The target was the pilus assembly protein PilZ from unclassified Candidatus Omnitrophota, possibly a single domain of it.

Target sequence: MAQERREFHRVPQQFEVQYRLAGQMAASWHPAVTLNLSAAGVRMATDESLENDASVELKLQLPNSPQPLVVHGRVIWSQLQASGVCEIGVAFVDQSPEQQLHLDTLVQFLRKNV

Starting binder, a 70-residue minibinder: QSRFPRFENDAELLAFIRRARREEYEEKREALREVQRMLAASASEEDSRILREMIAVLKSQIAEVSRKMQ

Modelled complex:
């Protein structure tokens, strides 16, 4: 329903994120750079495309914590640039309340320190 | 004052991605060498079986990363 929209503040600051396809045992983590991050999703850049609707895991470094946050996402779109950079839009899915709190905290930290 | 990496253009971003992949590759190769040394020193068949499984996983991960570095 369109009337239930929430504002999700996106942070344009770039930082490293790691991703992998969900459900592949022993899959390696792969590097990407965030271009936009919000509590609801991320736009990131790397050197390969991902299939739409692919299930992924994302590993995000939390400020002031040695433990990364691992969240699940679904690829919404992927666009290859002429340069070879591929931009990928990922919606976060199935967050626990604790994961949602950590995401909100990370976004607030990045907004205050940009 | 920047607290996080900034990339002036796509070439810098791609160079960062390539460097990160190489670092992952080297880390996996070092881990593989370490597990292989542990296998060579193992006196237990159960431990040896587990170590061989770890080696197989590391080799698969190295191949995956290596493909993406090409």
């Amino acid at each position: 329903m369109a009337q239930e929209r929430r504002e999700f503040h996106r942070v344009p600051q770039q930082f490293e994120v790691q991703y992998r396809l969900a459900g592949q045992m022993a899959a390696s983590w792969h590097p990407a750079v965030t271009l936009n991050l919000s509590a609801a999703g991320v736009r990131m850049a790397t050197d390969e495309s991902l299939e739409n609707d692919a299930s992924v895991e994302l590993k995000l470094q939390l400020p002031n914590s040695p433990q990364p946050l691992v969240v699940h996402g679904r690829v919404i779109w992927s666009q290859l640039q002429a340069s070879g950079v591929c931009e990928i839009g990922v919606a976060f899915v199935d967050q626990s309340p604790e994961q949602q709190l950590h995401l909100d905290t990370l976004v607030q930290f990045l907004r205050k320190n940009v | 004052q920047s607290r996080f990496p900034r990339f002036e253009n796509d070439a810098e971003l791609l160079a960062f991605i390539r460097r990160a992949r190489r670092e992952e590759y080297e880390e996996k190769r070092e881990a593989l060498r370490e597990v292989q040394r542990m296998l060579a020193a193992s006196a237990s068949e159960e431990d040896s079986r587990i170590l061989r499984e770890m080696i197989a996983v590391l080799k698969s991960q190295i191949a995956e990363v290596s493909r993406k570095m090409q």

All structures and changes in binding described here were computed, not measured.

## Trial 1: L13M+V65I

On this prediction, L13M+V65I left binding about the same as for the reference, meaning the best design so far, here the starting binder. In helix 1, L13 had rested against target V33 and A45, whereas methionine only brushed these and their neighbours. In helix 2, I65 made firmer contact with target S28 than valine had. Gains and losses elsewhere may have balanced, and neither change was kept.

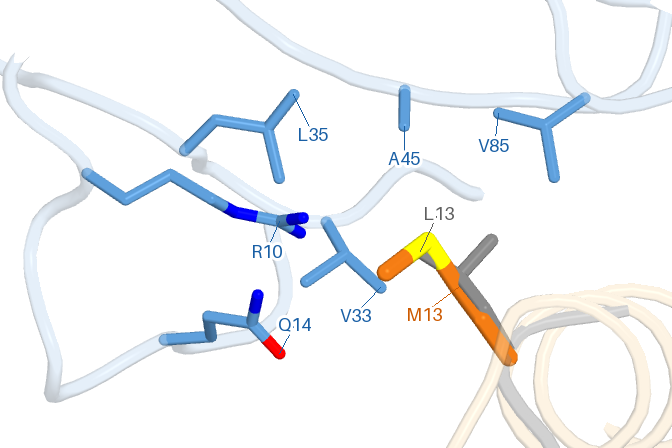
L13M near target Q14, V33, A45 and V85, with the old side chain gray, the new one orange and target residues blue, as in all the close-ups. Throughout, dashed lines are the polar contacts of just the one model drawn; a bond that most other predictions lack is treated as absent in the text.

## Trial 2: V65Q

After V65Q, predicted affinity held roughly level. Glutamine lay against target S28, which valine had only grazed, and hydrogen-bonded to the backbone of target W29. Binder L13 and K68 each lost some packing, perhaps offsetting the new bond. The reference kept V65.

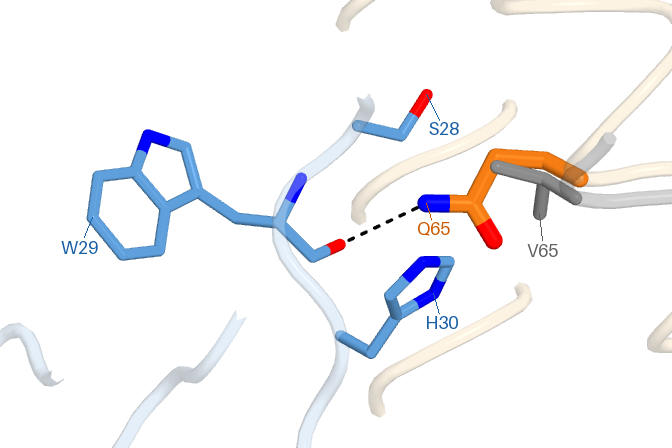
V65Q with target S28, W29 and H30.

## Trial 3: K68S

K68S made for an essentially unchanged binder in the model. Near the end of helix 2, lysine had leaned on target H30 and formed a salt bridge with target E48, while the short serine hardly reached either. That ion pair apparently contributed little, as is common where water competes for the charges. The change was not kept.

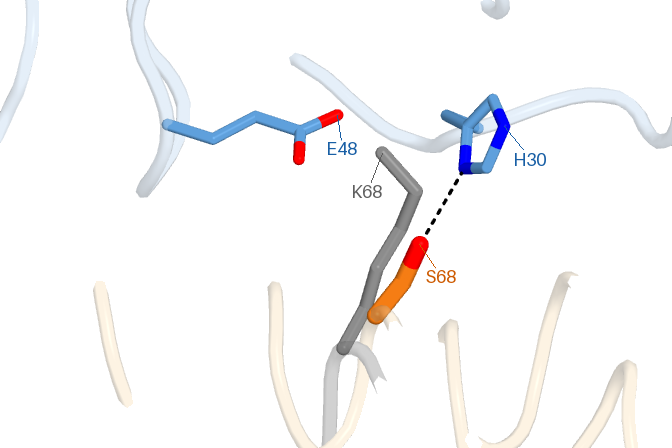
K68S with target H30 and E48.

## Trial 4: F7M

The computed consequence of F7M for complex formation was negligible. This residue in the binder's N-terminal loop kept its backbone hydrogen bond to target Q14, but its side chain shifted from target V33 to Q14. Binder F4 picked up contact with both, which may have compensated. F7 was retained.

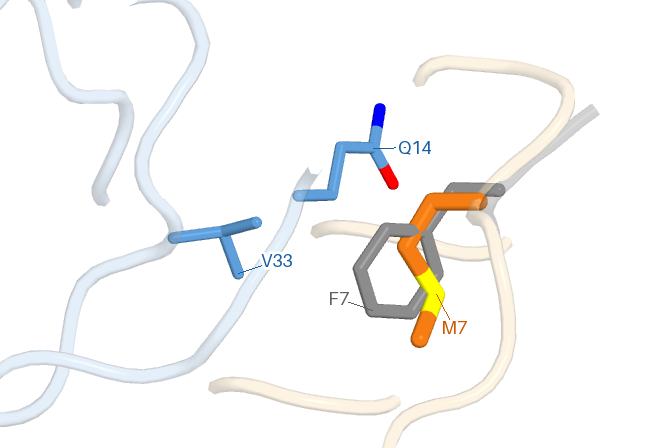
F7M with target Q14 and V33.

## Trial 5: P5N

When introduced into the N-terminal loop, P5N had no clear effect on predicted binding. Proline and asparagine alike only skimmed target Q14, so the polar side chain found no new partner. The reference was unchanged.

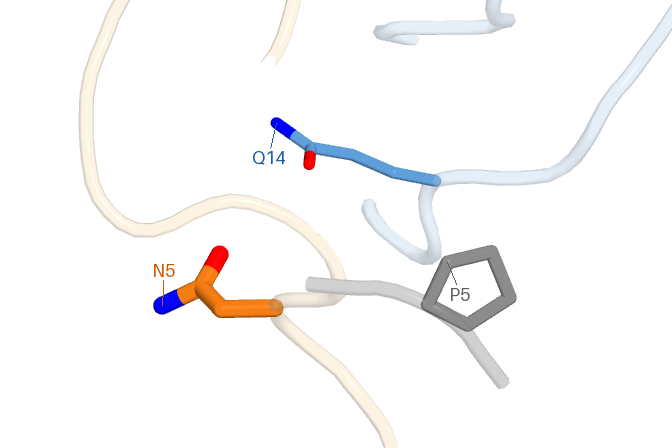
P5N near target Q14, with the old binder laid onto the new pose.

## Trial 6: F7Y+E64R

The F7Y+E64R form was predicted to grip the target less tightly and was discarded. Y7 kept the contacts of phenylalanine and added a hydrogen bond to target E16. In helix 2, E64 had hydrogen-bonded to target H30 and the backbone of S28, but the longer, positive arginine scarcely met either. Those lost bonds were a plausible cause, although neither change was tested alone.

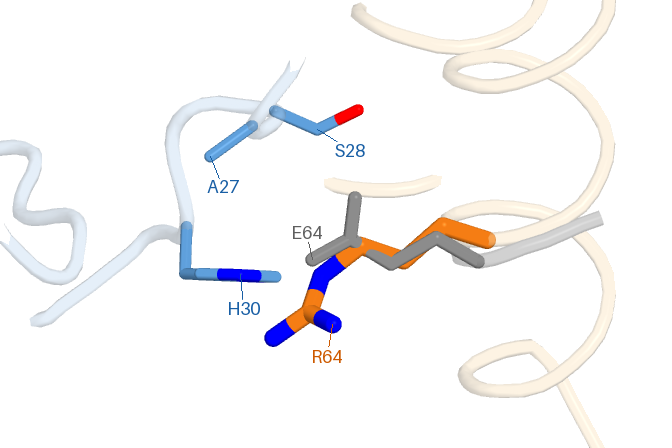
E64R with target A27, S28 and H30.

## Trial 7: S2I+E64Q

S2I+E64Q strengthened modelled binding, and the pair entered the reference. Serine 2 had made no steady contact, whereas isoleucine settled against target F15, Q61 and P63, a largely nonpolar patch. Q64 gave up target H30 but hydrogen-bonded to the target's A26 backbone and to S28. Unlike glutamate, its amide can both donate and accept hydrogen bonds, which suits an exposed loop backbone.

Binder R3 also gained a backbone hydrogen bond and a salt bridge with target E16, while a few contacts lapsed, including the bond from binder F7 to target Q14. The credit could not be divided between the two changes.

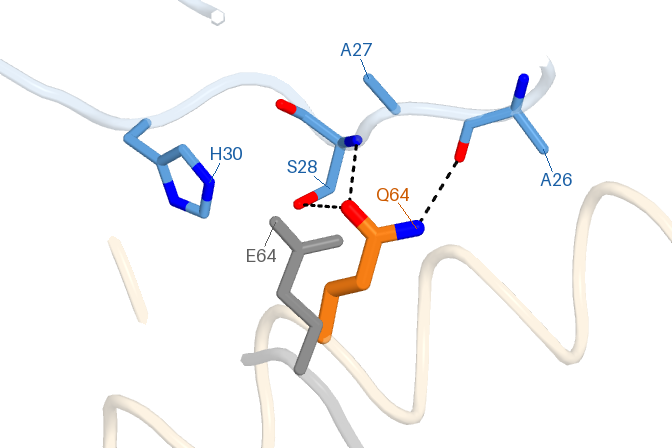
E64Q with target A26, A27, S28 and H30.

## Trial 8: P5V

Predicted affinity increased with P5V, which was carried forward. Proline had been resting on target F15. Valine contacted target Q14, F15 and V33 and formed a backbone-to-backbone hydrogen bond with Q14. It has the backbone NH that proline lacks and favors an extended chain. Asparagine also has that NH and had not helped, so the branched nonpolar side chain, or the loop's new footing since trial 7, probably mattered too.

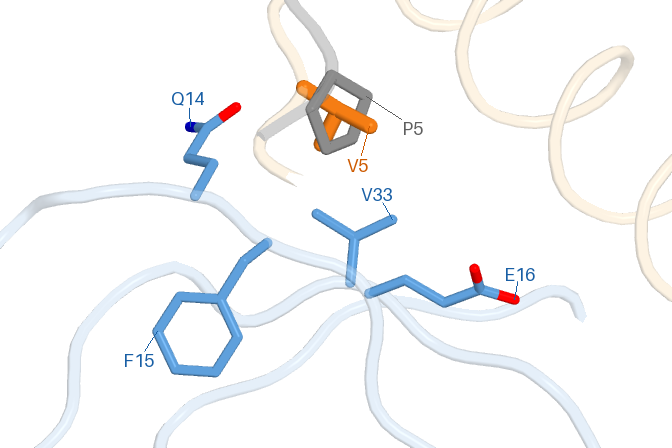
P5V with target Q14, F15, E16 and V33.

## Trial 9: R21E

R21E made for a worse binder in the prediction and was dropped. Both side chains lay against target P31 from helix 1, but arginine had formed a salt bridge with target D47. Glutamate put a negative charge beside that aspartate, probably turning attraction into repulsion.

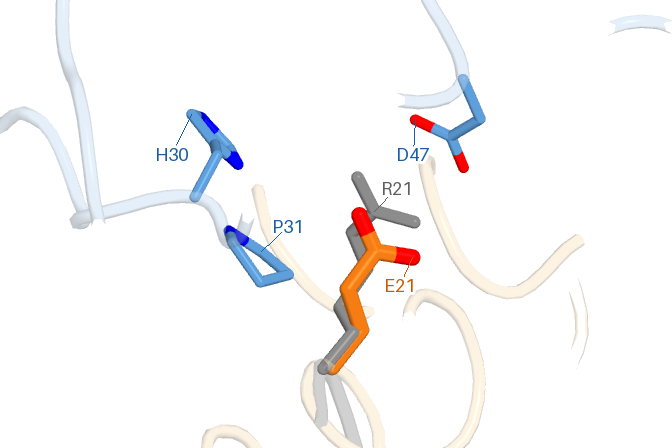
R21E with target H30, P31 and D47.

## Trial 10: I2P+I17E

For I2P+I17E, the computed result was a large loss in binding, and the pair was rejected. The complex could not be placed with confidence, so the new contacts were unknown. I2 had covered target F15, Q61, P63 and F109, while I17 in helix 1 had sat against target P31, A32, T46 and D47. Proline could have distorted the loop, and glutamate would have brought a charge into a packed site beside D47. Either or both might have been responsible.

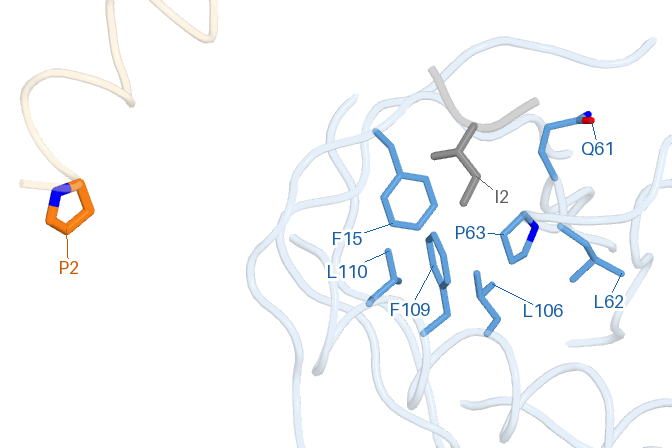
I2P laid onto the earlier design's pose, near target F15, Q61, P63 and F109.

## Trial 11: L13G

Introducing L13G impaired predicted binding, so L13 stayed. Leucine had contacted target A45, and glycine made no steady contact at all. Since the loosely fitting methionine had been tolerated in trial 1, the cost may have come from removing nonpolar bulk altogether, or from glycine's tendency to loosen a helix.

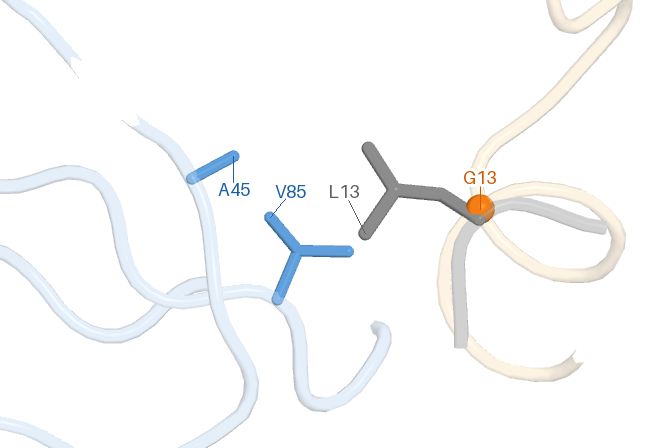
L13G with target A45 and V85.

## Trial 12: I2V

The I2V form held the target less tightly in the model and was not kept. Valine, one carbon shorter, still met target F15 and P63 but no longer reached Q61 or F109. This single change showed that position 2 mattered and suggested that the patch needed a larger nonpolar side chain.

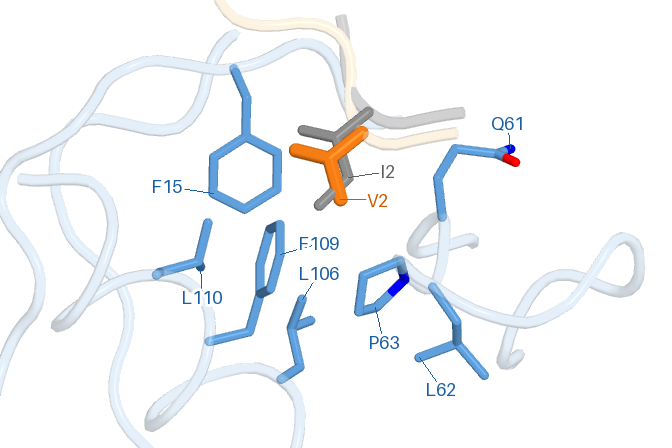
I2V with target F15, Q61, P63 and F109.

## Trial 13: Q1K+R21K

By this prediction, Q1K+R21K made little difference to binding, and neither change was adopted. Residue 1 stayed at the fringe of target Q61 and L62. K21 preserved both the contact with target P31 and the salt bridge to D47. Set beside R21E, this suggested that positive charge mattered more than arginine's particular shape.

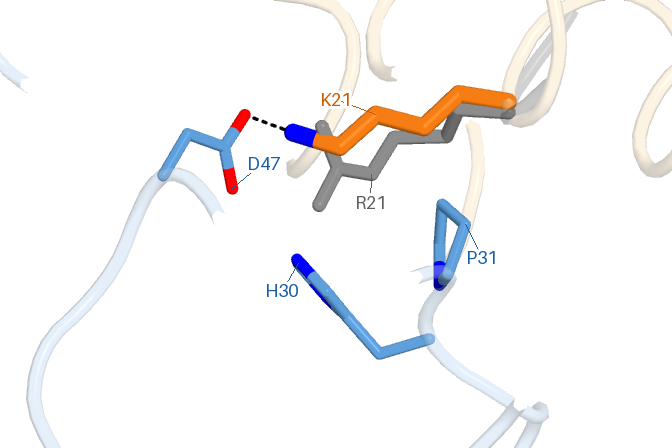
R21K with target H30, P31 and D47.

## Trial 14: E24K

Expected affinity was about the same following E24K. In helix 1, glutamate and lysine each made only glancing contact with target Q18 and W29, so neither charge seemed to have a useful partner. The reference kept E24.

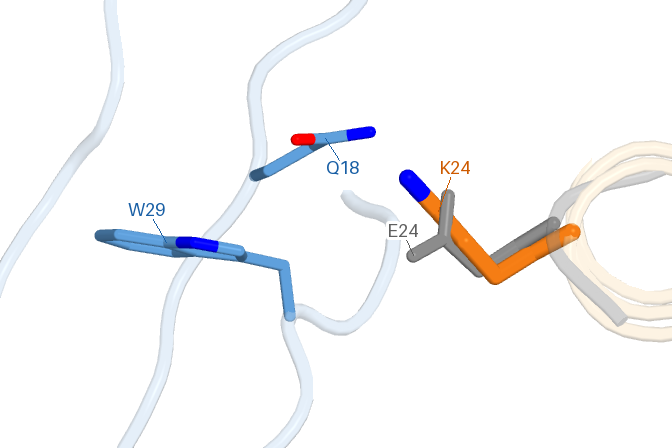
E24K with target Q18 and W29.

## Trial 15: K28Y

K28Y gave a better binder in the calculation and joined the reference. The helix 1 lysine had made no lasting contact. Tyrosine lay against target S28 and hydrogen-bonded to the backbone of target W29. A rigid ring with a polar tip probably suited this loop by offering both packing surface and a hydrogen bond.

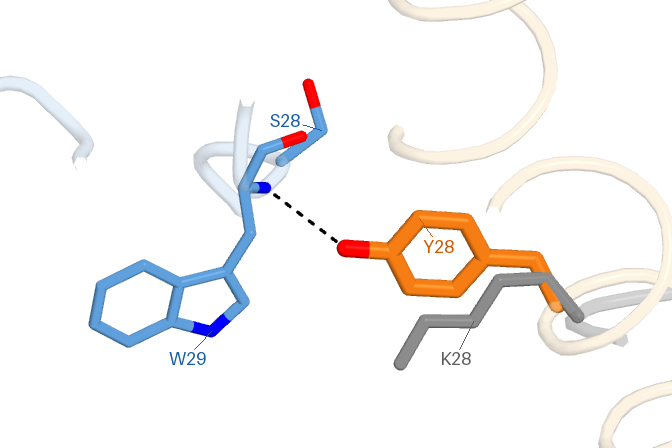
Binder K28Y with target S28 and W29.

## Trial 16: K68P

The predicted consequence of K68P was a large drop in binding, and it was rejected. Proline lost the lysine's contact with target H30 and its salt bridge to E48. Serine had given up much the same without penalty, so those contacts did not explain the result. More likely, proline disturbed the end of helix 2, since it cannot donate a helical backbone hydrogen bond.

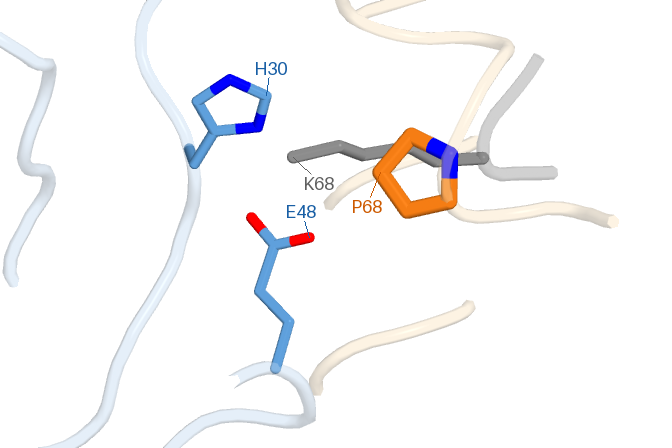
K68P with target H30 and E48.

## Trial 17: E24I

When introduced into the reference, E24I improved predicted binding and was kept. Glutamate had hovered near target Q18, W29, H30 and P31, whereas isoleucine fitted against Q18, H30 and P31. With charge reversal having done little, this site appeared to favor a nonpolar side chain, which extended the binder's cover of target P31.

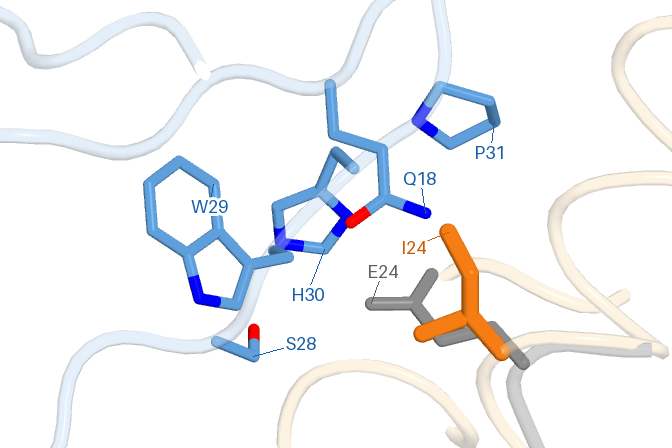
E24I with target Q18, W29, H30 and P31.

## Trial 18: R3K

The R3K form was expected to grip the target about as tightly as the reference, which kept R3. Lysine reproduced arginine's packing, salt bridge and backbone hydrogen bond with target E16. Either long, positive side chain seemed to serve in this loop position.

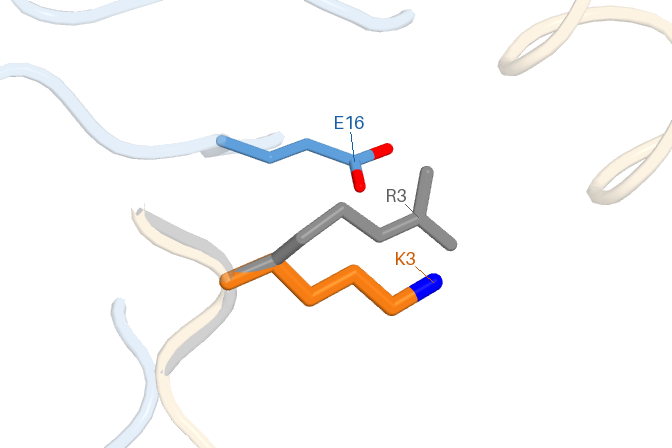
R3K with target E16.

## Trial 19: I2L

On this prediction, I2L left binding much as it was, and I2 stayed. Isoleucine had touched target F15, Q61, L62 and P63, while leucine held only F15 and P63. Binder R3 also lost its bonds to target E16, although binder Q1 gained a backbone hydrogen bond to target Q61. Valine had kept the same two partners as leucine yet fared worse, so the side-chain contacts did not explain the difference. Leucine's extra bulk may have helped.

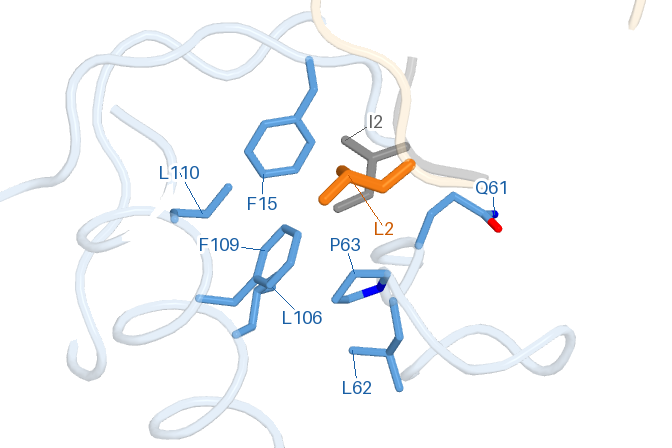
I2L with target F15, Q61, L62 and P63.

## Final design

The best design, reached in trial 17, carried S2I+P5V+E24I+K28Y+E64Q. It was predicted to bind far better than the start, with a confidently modelled interface.

Final sequence: QIRFVRFENDAELLAFIRRARREIYEEYREALREVQRMLAASASEEDSRILREMIAVLKSQIAQVSRKMQ

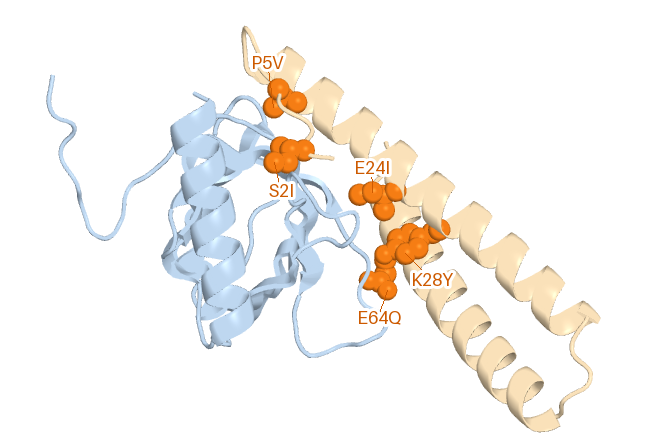
The final complex, with the target pale blue, the binder pale orange and side chains that differ from the start as orange spheres.

## What the target favored

The predictions favored an N-terminal loop that paired its backbone with target Q14 and E16. It worked best with isoleucine or leucine at position 2, against target F15 and P63, and valine at position 5. Either arginine or lysine served at position 3.

Helix 1 laid a nonpolar face of L13, L14, F16, I17 and A20 across the target's strands, though only 13 and 17 were varied. The model favored extending that face with isoleucine at 24 and tyrosine at 28, and keeping a positive residue at 21 opposite target D47. In helix 2, glutamine at 64 bonded to the target's A26 to S28 loop, but was tested only alongside S2I. Added contacts at 65 brought no predicted gain, and the salt bridge at 68 appeared dispensable.

The predictions argued against valine at 2, glycine at 13, negative charge at 21 and proline at 68. I2P+I17E and F7Y+E64R were also disfavored, with the blame within each pair unresolved.